The target is an M67 family metallopeptidase from the archaeon Candidatus Bathyarchaeota; the sequence used here may be a single domain of it. The family is best known for zinc-dependent enzymes that cut peptide or isopeptide bonds.

Target sequence: MYESWDTDFIVKMSLDQVNLLIEEARRKFPIEICGGLFGIINGKEVLVKKISFLRNVLASRELFEVDPEEFLAEFIKSEREGLQHIGFFHSHPGTTEPSKIDLKFMELWPGTIWLIISSLNRNIAAYRIVNGKLRLVYIRILHV

The site is largely hydrophobic. Helical residues P68, F71, L72, F75 and L108 lie alongside the loop residues V66, W109, P110 and T112. Polar and charged groups are interspersed: E69 and E79 on helices, Q84 in a loop and H85 on a strand. The binder is a nanobody of 112 residues, numbered sequentially along the chain shown.

Starting binder sequence: EVQLVESGGGLVQAGGSLRLSCVASGITNGGFFMAWYRQPPGNERDWVATILGPFKVEADSVKGRFTVSRDNAKNTLYLQMNSLEPEDTATYYCWDLIQKIWGQGTLVTVSS

A model of the two together, with the target as the first chain:
């Protein structure tokens, strides 16, 4: 799949956050994990401060759906903590590329960041839908 | 500048219906994240319903009777209220969860 890069945003994550996502994706394999990302949006830089694992109401290895009531509760809690909703994440067994079904879901949330984690390959990629087009987003790993 | 203006309130008999509108002016991606609240006389504001992108969540007290919806082309949030009860009497406010602004409110009075 060919995607153009979205030069408007850089997603900053710690190594611990990336490892947390990969480890949980592997632990729950073959069931897809999903959840929300919260943090600070400052111009073209997005800093992930909180990763919230949410119930996948489909309990599937190929599909996911975030529980809307759980997401609302987490959204409100995070806003009270001064954190903005950045986007979502979910896992795949092998590829970090979005499926056709994933793309349809992502289009309902234009401008948000989507992380896709590969359970088996231990890879992660970030995407964003801009004007109906899928774009790769650069992930910067923060080291102390 | 984003402004929210509610309309559609009024006096209605119990069992009746009303549709409230909340028109957002300006460019708001926050039209994806909007809520309805209501404030009964002498009481605090209570949550009624929220739209989060494709997700709709309603308070238990109004499920099955009220439906929240949005027309993105008109930047308008709606609340369809059916089977109204006197306990639904309140000033209804829309809230933009992203911009953190309230509308000025629209009064709904449900008579027995």
């Amino acid at each position: 799949m060919y995607e153009s890069w979205d030069t408007d945003f850089i997603v900053k994550m710690s190594l611990d956050q990336v490892n947390l996502l990969i480890e949980e994706a592997r632990r729950k394999f073959p069931i897809e994990i999903c959840g929300g990302l919260f943090g600070i949006i400052n111009g073209k830089e997005v800093l992930v401060k909180k990763i919230s694992f949410l119930r996948n109401v489909l309990a599937s290895r190929e599909l996911f759906e975030v529980d809307p009531e759980e997401f609302l509760a987490e959204f409100i809690k995070s806003e009270r903590e001064g954190l903005q909703h950045i986007g979502f994440f979910h896992s795949h067994p092998g590829t970090t590329e979005p499926s056709k079904i994933d793309l349809k879901f992502m289009e309902l949330w234009p401008g948000t960041i989507w992380l896709i984690i590969s359970s088996l390959n231990r890879n992660i990629a970030a995407y964003r839908i801009v004007n109906g087009k899928l774009r790769l987003v650069y992930i910067r790993i923060l080291h102390v | 500048e984003v402004q929210l203006v509610e309309s559609g309130g009024g006096l209605v008999q119990a069992g009746g219906s009303l549709r409230l509108s909340c028109v957002a002016s300006g460019i708001t991606n926050g039209g994806f994240f909007m809520a309805w609240y209501r404030q009964p006389p002498g009481n605090e504001r209570d949550w009624v319903a929220t739209i989060l992108g494709p997700f709709k969540v309603e308070a238990d007290s109004v499920k099955g009777r009220f439906t929240v919806s949005r027309d993105n082309a008109k930047n308008t949030l709606y609340l369809q209220m059916n089977s109204l009860e006197p306990e639904d009497t309140a000033t209804y406010y829309c809230w933009d969860l992203i911009q953190k602004i309230w509308g000025q409110g629209t009064l709904v009075t449900v008579s027995s």

In the starting model, CDR1 places F32 on the target's P110 and F33 on its F75 and W109. CDR2 supplies most of the remaining contact through T50, L52, P54, F55 and V57, while CDR3 sets L97 and I98 against F75. Two lysines form salt bridges, K63 with E69 and K100 with E79. Structures and binding effects alike are calculated here, not measured in a laboratory. Each step is compared with the baseline, the best design so far.

The first step is F55N, in CDR2. In the baseline, F55 lies against the target's P68, F71 and W109. With asparagine, predicted affinity decreases sharply, and the baseline stays as it was. The model does not settle on a reliable placement for N55, so its new contacts cannot be described. A likely reason is that a small polar side chain is a poor replacement for an aromatic ring among hydrophobic residues.

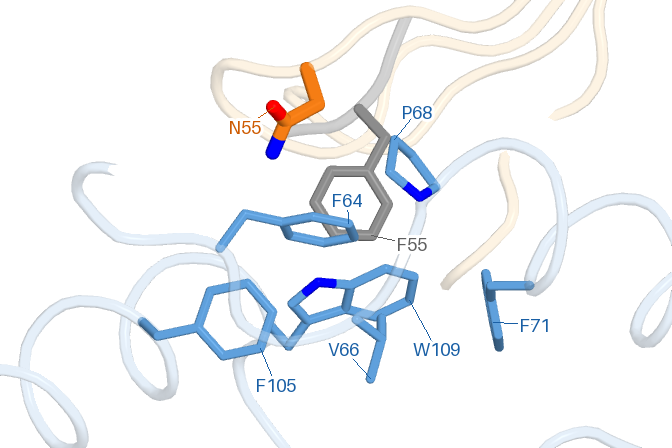
Close-up of F55N, with the old side chain in gray, the new one in orange and target residues, including P68, F71 and W109, in blue. These views use one predicted model apiece and draw its polar contacts as dashes; only those that persist from model to model count as bonds in the text.

The next step, L52V, shortens another CDR2 side chain. L52 packs against F71 and L72 on the target's helix. The variant is predicted to bind more weakly, and the baseline is kept. Here too the modelled position of the new residue is uncertain. Valine is still hydrophobic, so the loss probably reflects its smaller size, which leaves less surface to cover the two target residues.

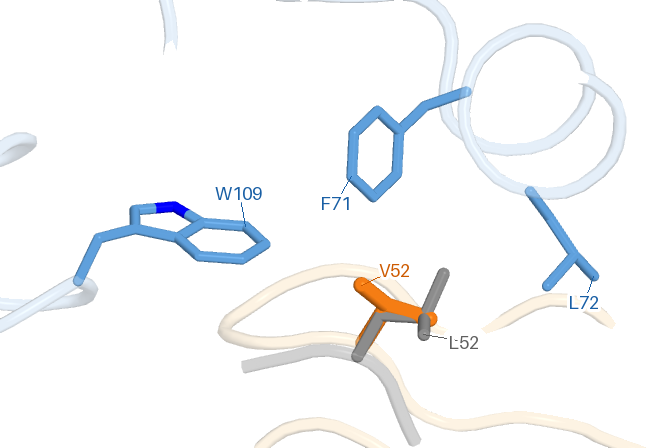
Close-up of L52V beside the target's F71, L72 and W109.

In CDR1, the substitution F32V replaces a phenylalanine whose one contact is with the target's P110. The modelled interface is essentially unchanged, and the baseline carries on without the edit. V32 makes no lasting contact with the target, which suggests that the F32–P110 contact contributes little to the prediction in this baseline.

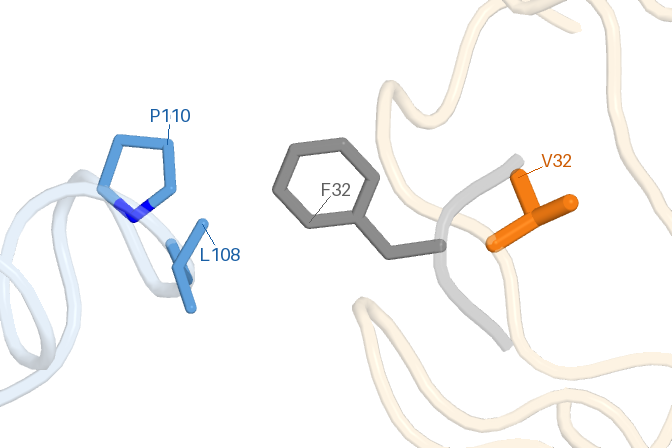
Close-up of F32V near the target's L108 and P110.

V57R returns to CDR2. V57 touches P68, E69 and L72 of the target, a mixed setting of two hydrophobic residues and one acid. With arginine in its place, the modelled interface deteriorates, and the baseline does not change. No dependable pose emerges for R57. Its positive charge could in principle suit E69, but perhaps that does not repay placing a charged group beside P68 and L72.

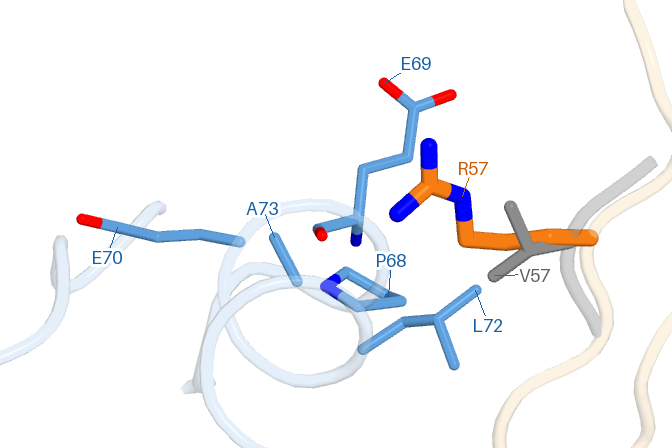
Close-up of V57R, with the variant laid onto the earlier design's pose, near the target's P68, E69 and L72.

The following step combines F33S, P54R and K100G. In the baseline, F33 packs against F75 and W109, P54 against L108 and W109, and K100 forms a salt bridge with E79. Predicted affinity falls steeply, and all three substitutions are set aside. None of the new residues has a trustworthy modelled position. The set removes an aromatic ring, puts a charge in a hydrophobic spot and deletes a charge that had a partner; any of these could contribute, and the step cannot separate them.

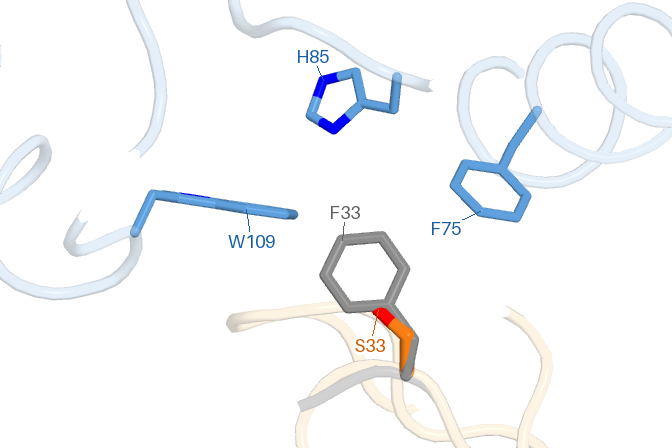
Close-up of F33S, with the variant laid onto the earlier design's pose, near the target's F75, H85 and W109.

Another triple follows: F32L, V57F and I98Q. F32 touches P110, V57 touches P68, E69 and L72, and I98 rests on F75. This combination is predicted to bind more tightly and becomes the new baseline. The whole pose shifts. L32 now meets both W109 and P110, F57 packs on P68 and L72, and Q98 stays against F75. Elsewhere, F33 gains F71 and H85, and L52 gains F75, while T50 loses L72 and K63 loses its salt bridge with E69. The added hydrophobic contact may outweigh the lost charge pair, but the gain belongs to the three substitutions together.

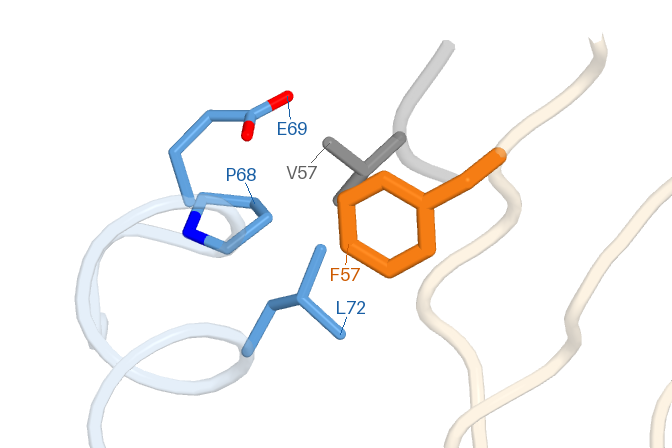
Close-up of V57F near the target's P68, E69 and L72.

From this new baseline, F33Y adds a hydroxyl to a CDR1 phenylalanine that contacts F71, F75, H85 and W109. Predicted affinity increases by a large margin, and Y33 is carried forward. The tyrosine keeps its contacts with F75, H85 and W109, gives up F71, and forms a hydrogen bond to H85. Q98 also comes into contact with the target's Q84. Because this is a single substitution, the gain can be assigned to it: most likely, tyrosine keeps the aromatic ring while giving the polar H85 a partner.

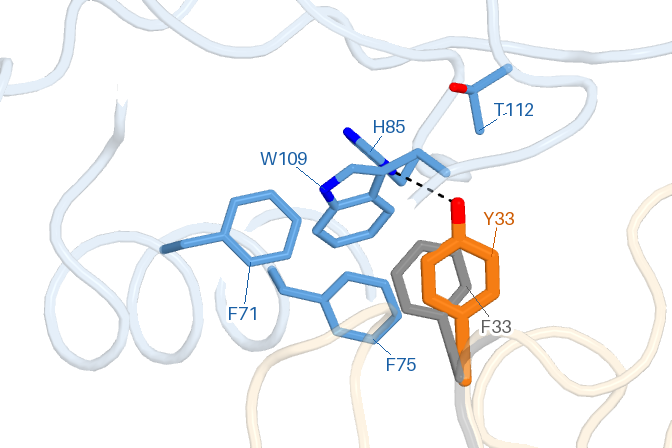
Close-up of F33Y near the target's F71, F75, H85, W109 and T112.

The next step pairs E58Y in CDR2 with L97I in CDR3. E58 has no lasting contact with the target, whereas L97 packs on F75. The modelled interface improves, and both substitutions enter the baseline. Y58 still touches nothing steadily, while I97 keeps F75 and adds contact with E79. That extra contact may help, but the contacts alone do not show how the benefit divides between the two positions.

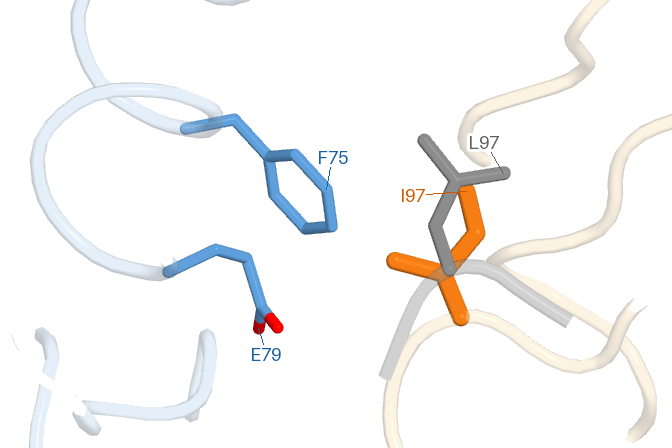
Close-up of L97I near the target's F75 and E79.

F55L, F57S and Q98R are then made together. F55 lies on P68, F71 and W109; F57 covers P68, E69 and L72; Q98 rests against Q84. The variant is predicted to bind more weakly, so the baseline stands. L55 retains all three of its predecessor's contacts. R98 keeps Q84 and its side chain adds a hydrogen bond to the backbone of H85, but S57 has no steady contact at all. Losing the large hydrophobic side chain at 57 is a plausible cause, though the other two changes cannot be excluded.

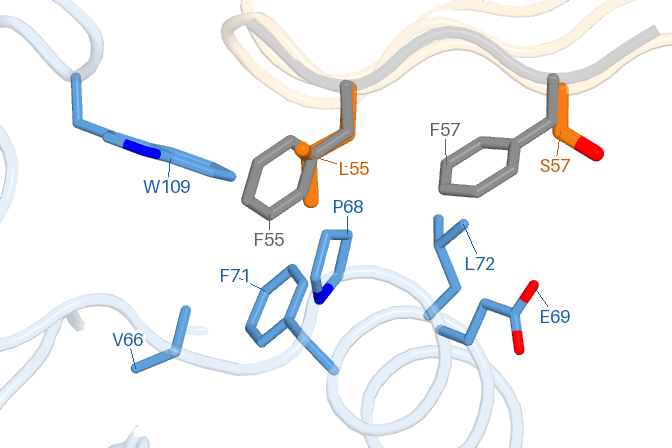
Close-up of F55L and F57S near target residues including P68, E69, F71, L72 and W109.

P54K changes the CDR2 proline that sits on L108 and W109. Predicted affinity decreases strongly, and the substitution is not kept. On paper the lysine looks well placed: it holds both contacts and forms a salt bridge with the target's E65, while F55 gains V66. Against that, L32 loses P110. The contacts do not account for so large a drop; a cost for holding a charge beside hydrophobic L108 and W109 is one possibility.

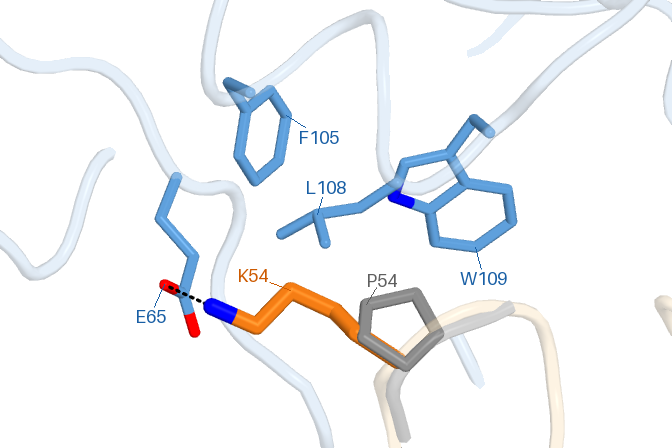
Close-up of P54K near the target's E65, F105, L108 and W109.

P54V tests an uncharged, hydrophobic residue at the same position, again where proline meets L108 and W109. The modelled interface deteriorates, and proline remains in the baseline. V54 touches the same two target residues, but L32 loses P110 and F57 loses E69. These losses nearby fit the direction of the result, although they do not explain why valine should cause them.

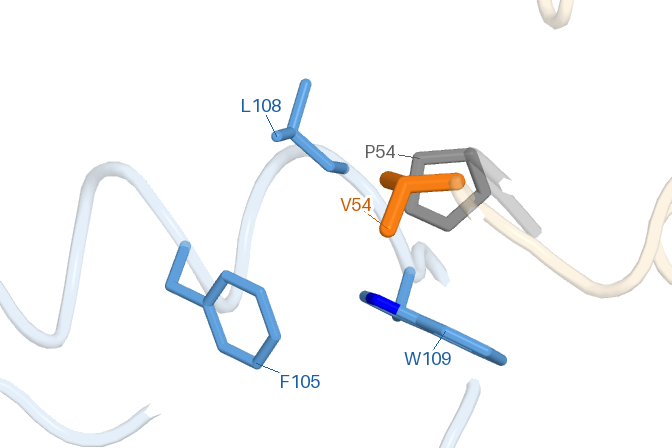
Close-up of P54V near the target's F105, L108 and W109.

N29D in CDR1 and K56T in CDR2 are next made together. Neither N29 nor K56 has a steady contact with the target. Predicted affinity stays about level, and the baseline is retained. D29 and T56 make no steady contact either, so the changes in charge at these two positions appear to matter little.

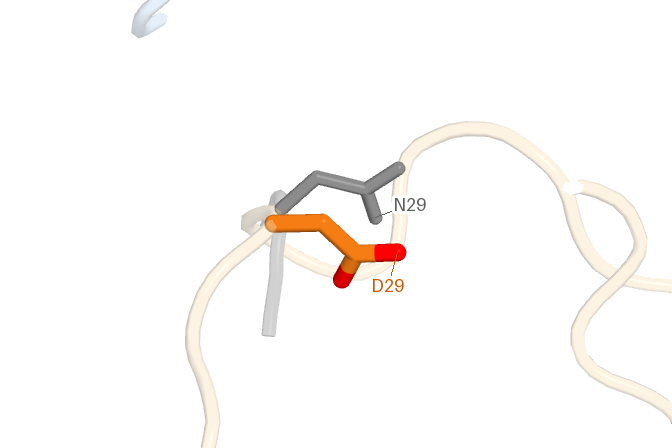
Close-up of N29D, with no target residue near enough to be drawn.

F55T puts a small, partly polar residue where phenylalanine packs on P68, F71 and W109. The variant is predicted to bind much more weakly, and F55 stays. T55 has only a marginal contact with P68, and F57 no longer reaches E69. The simplest reading is that threonine is too small to replace the ring's contact with F71 and W109.

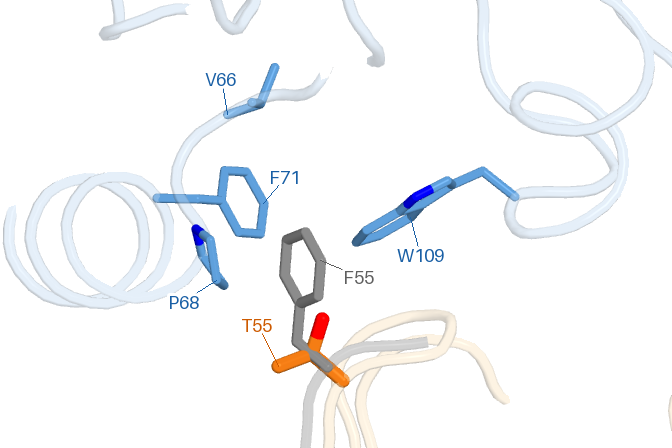
Close-up of F55T near the target's V66, P68, F71 and W109.

K56T is now made alone, at a CDR2 position with no steady target contact. The prediction hardly moves, and the baseline is unaltered. T56 remains without a steady contact, which fits a side chain that takes little part in the interface.

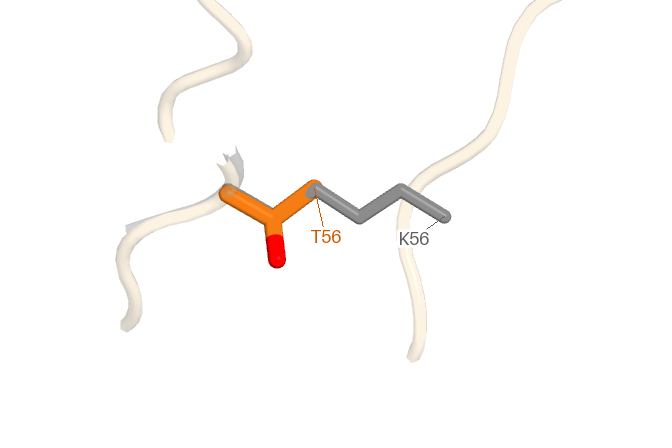
Close-up of K56T, with no target residue near enough to be drawn.

N29D is likewise made alone, in CDR1, where N29 touches nothing steadily. Predicted affinity is again about the same, and N29 is retained. D29 gains no lasting contact, so the added negative charge seems to have no partner that matters.

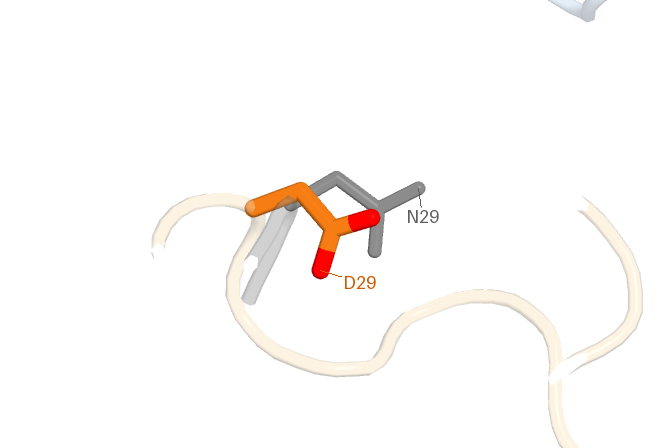
Close-up of N29D as a single substitution, with no target residue near enough to be drawn.

L52G and F55Y are made together. L52 packs on F71, L72 and F75, and F55 on P68, F71 and W109. Predicted affinity drops sharply, and the baseline holds. Neither new residue can be placed with confidence. Glycine has no side chain with which to cover the target's hydrophobic residues, which probably hurts, but the share due to tyrosine at 55 remains unknown.

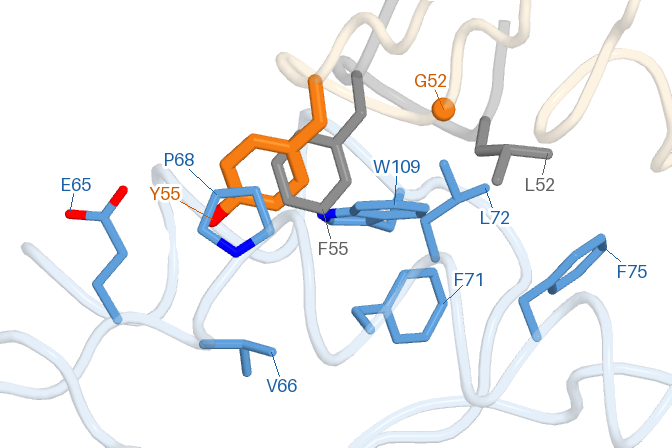
Close-up of F55Y and L52G near target residues including P68, F71, L72, F75 and W109.

The best design is therefore the baseline reached with E58Y and L97I. It differs from the starting binder by F32L, F33Y, V57F, E58Y, L97I and I98Q, and is predicted to bind far more tightly.

Final binder sequence: EVQLVESGGGLVQAGGSLRLSCVASGITNGGLYMAWYRQPPGNERDWVATILGPFKFYADSVKGRFTVSRDNAKNTLYLQMNSLEPEDTATYYCWDIQQKIWGQGTLVTVSS

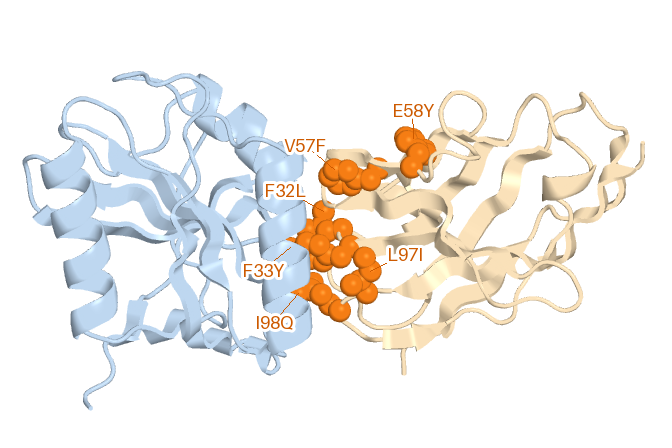
The whole final complex, with the target in pale blue, the binder in pale orange and the side chains that differ from the start as orange spheres.

Whether this design binds in reality is unknown, but the predictions favor a consistent pattern. The target wants a hydrophobic CDR2 surface against its helix and W109. Position 55 calls for a large aromatic side chain: asparagine and threonine are each strongly unfavorable there, while leucine and tyrosine were tried only in combinations. Position 52 favors leucine over the shorter valine. Position 54 favors proline, since lysine and valine both weaken the prediction even though they keep its contacts. At 57, arginine is unfavorable; phenylalanine belongs to a successful set, though its own share is unproven.

In CDR1, position 33 offers the clearest gain: an aromatic ring that also carries a hydroxyl, packing near F75 and hydrogen bonding to H85. Position 32 seems less demanding, as valine made little difference in the starting design and leucine arrived with other changes. In CDR3, I97 and Q98 accompany improvements without being isolated, and K100 keeps a salt bridge with E79 whose separate value is untested.

What to avoid is a small or polar residue at 55, a shortened side chain at 52, and a charge at 54 or 57, even where an acidic target residue is close by. New contacts are not sufficient evidence either: K54 gains a salt bridge and still fares much worse. Positions 29 and 56, which lie away from the contacts, tolerate the changes tried and offer little to gain from them.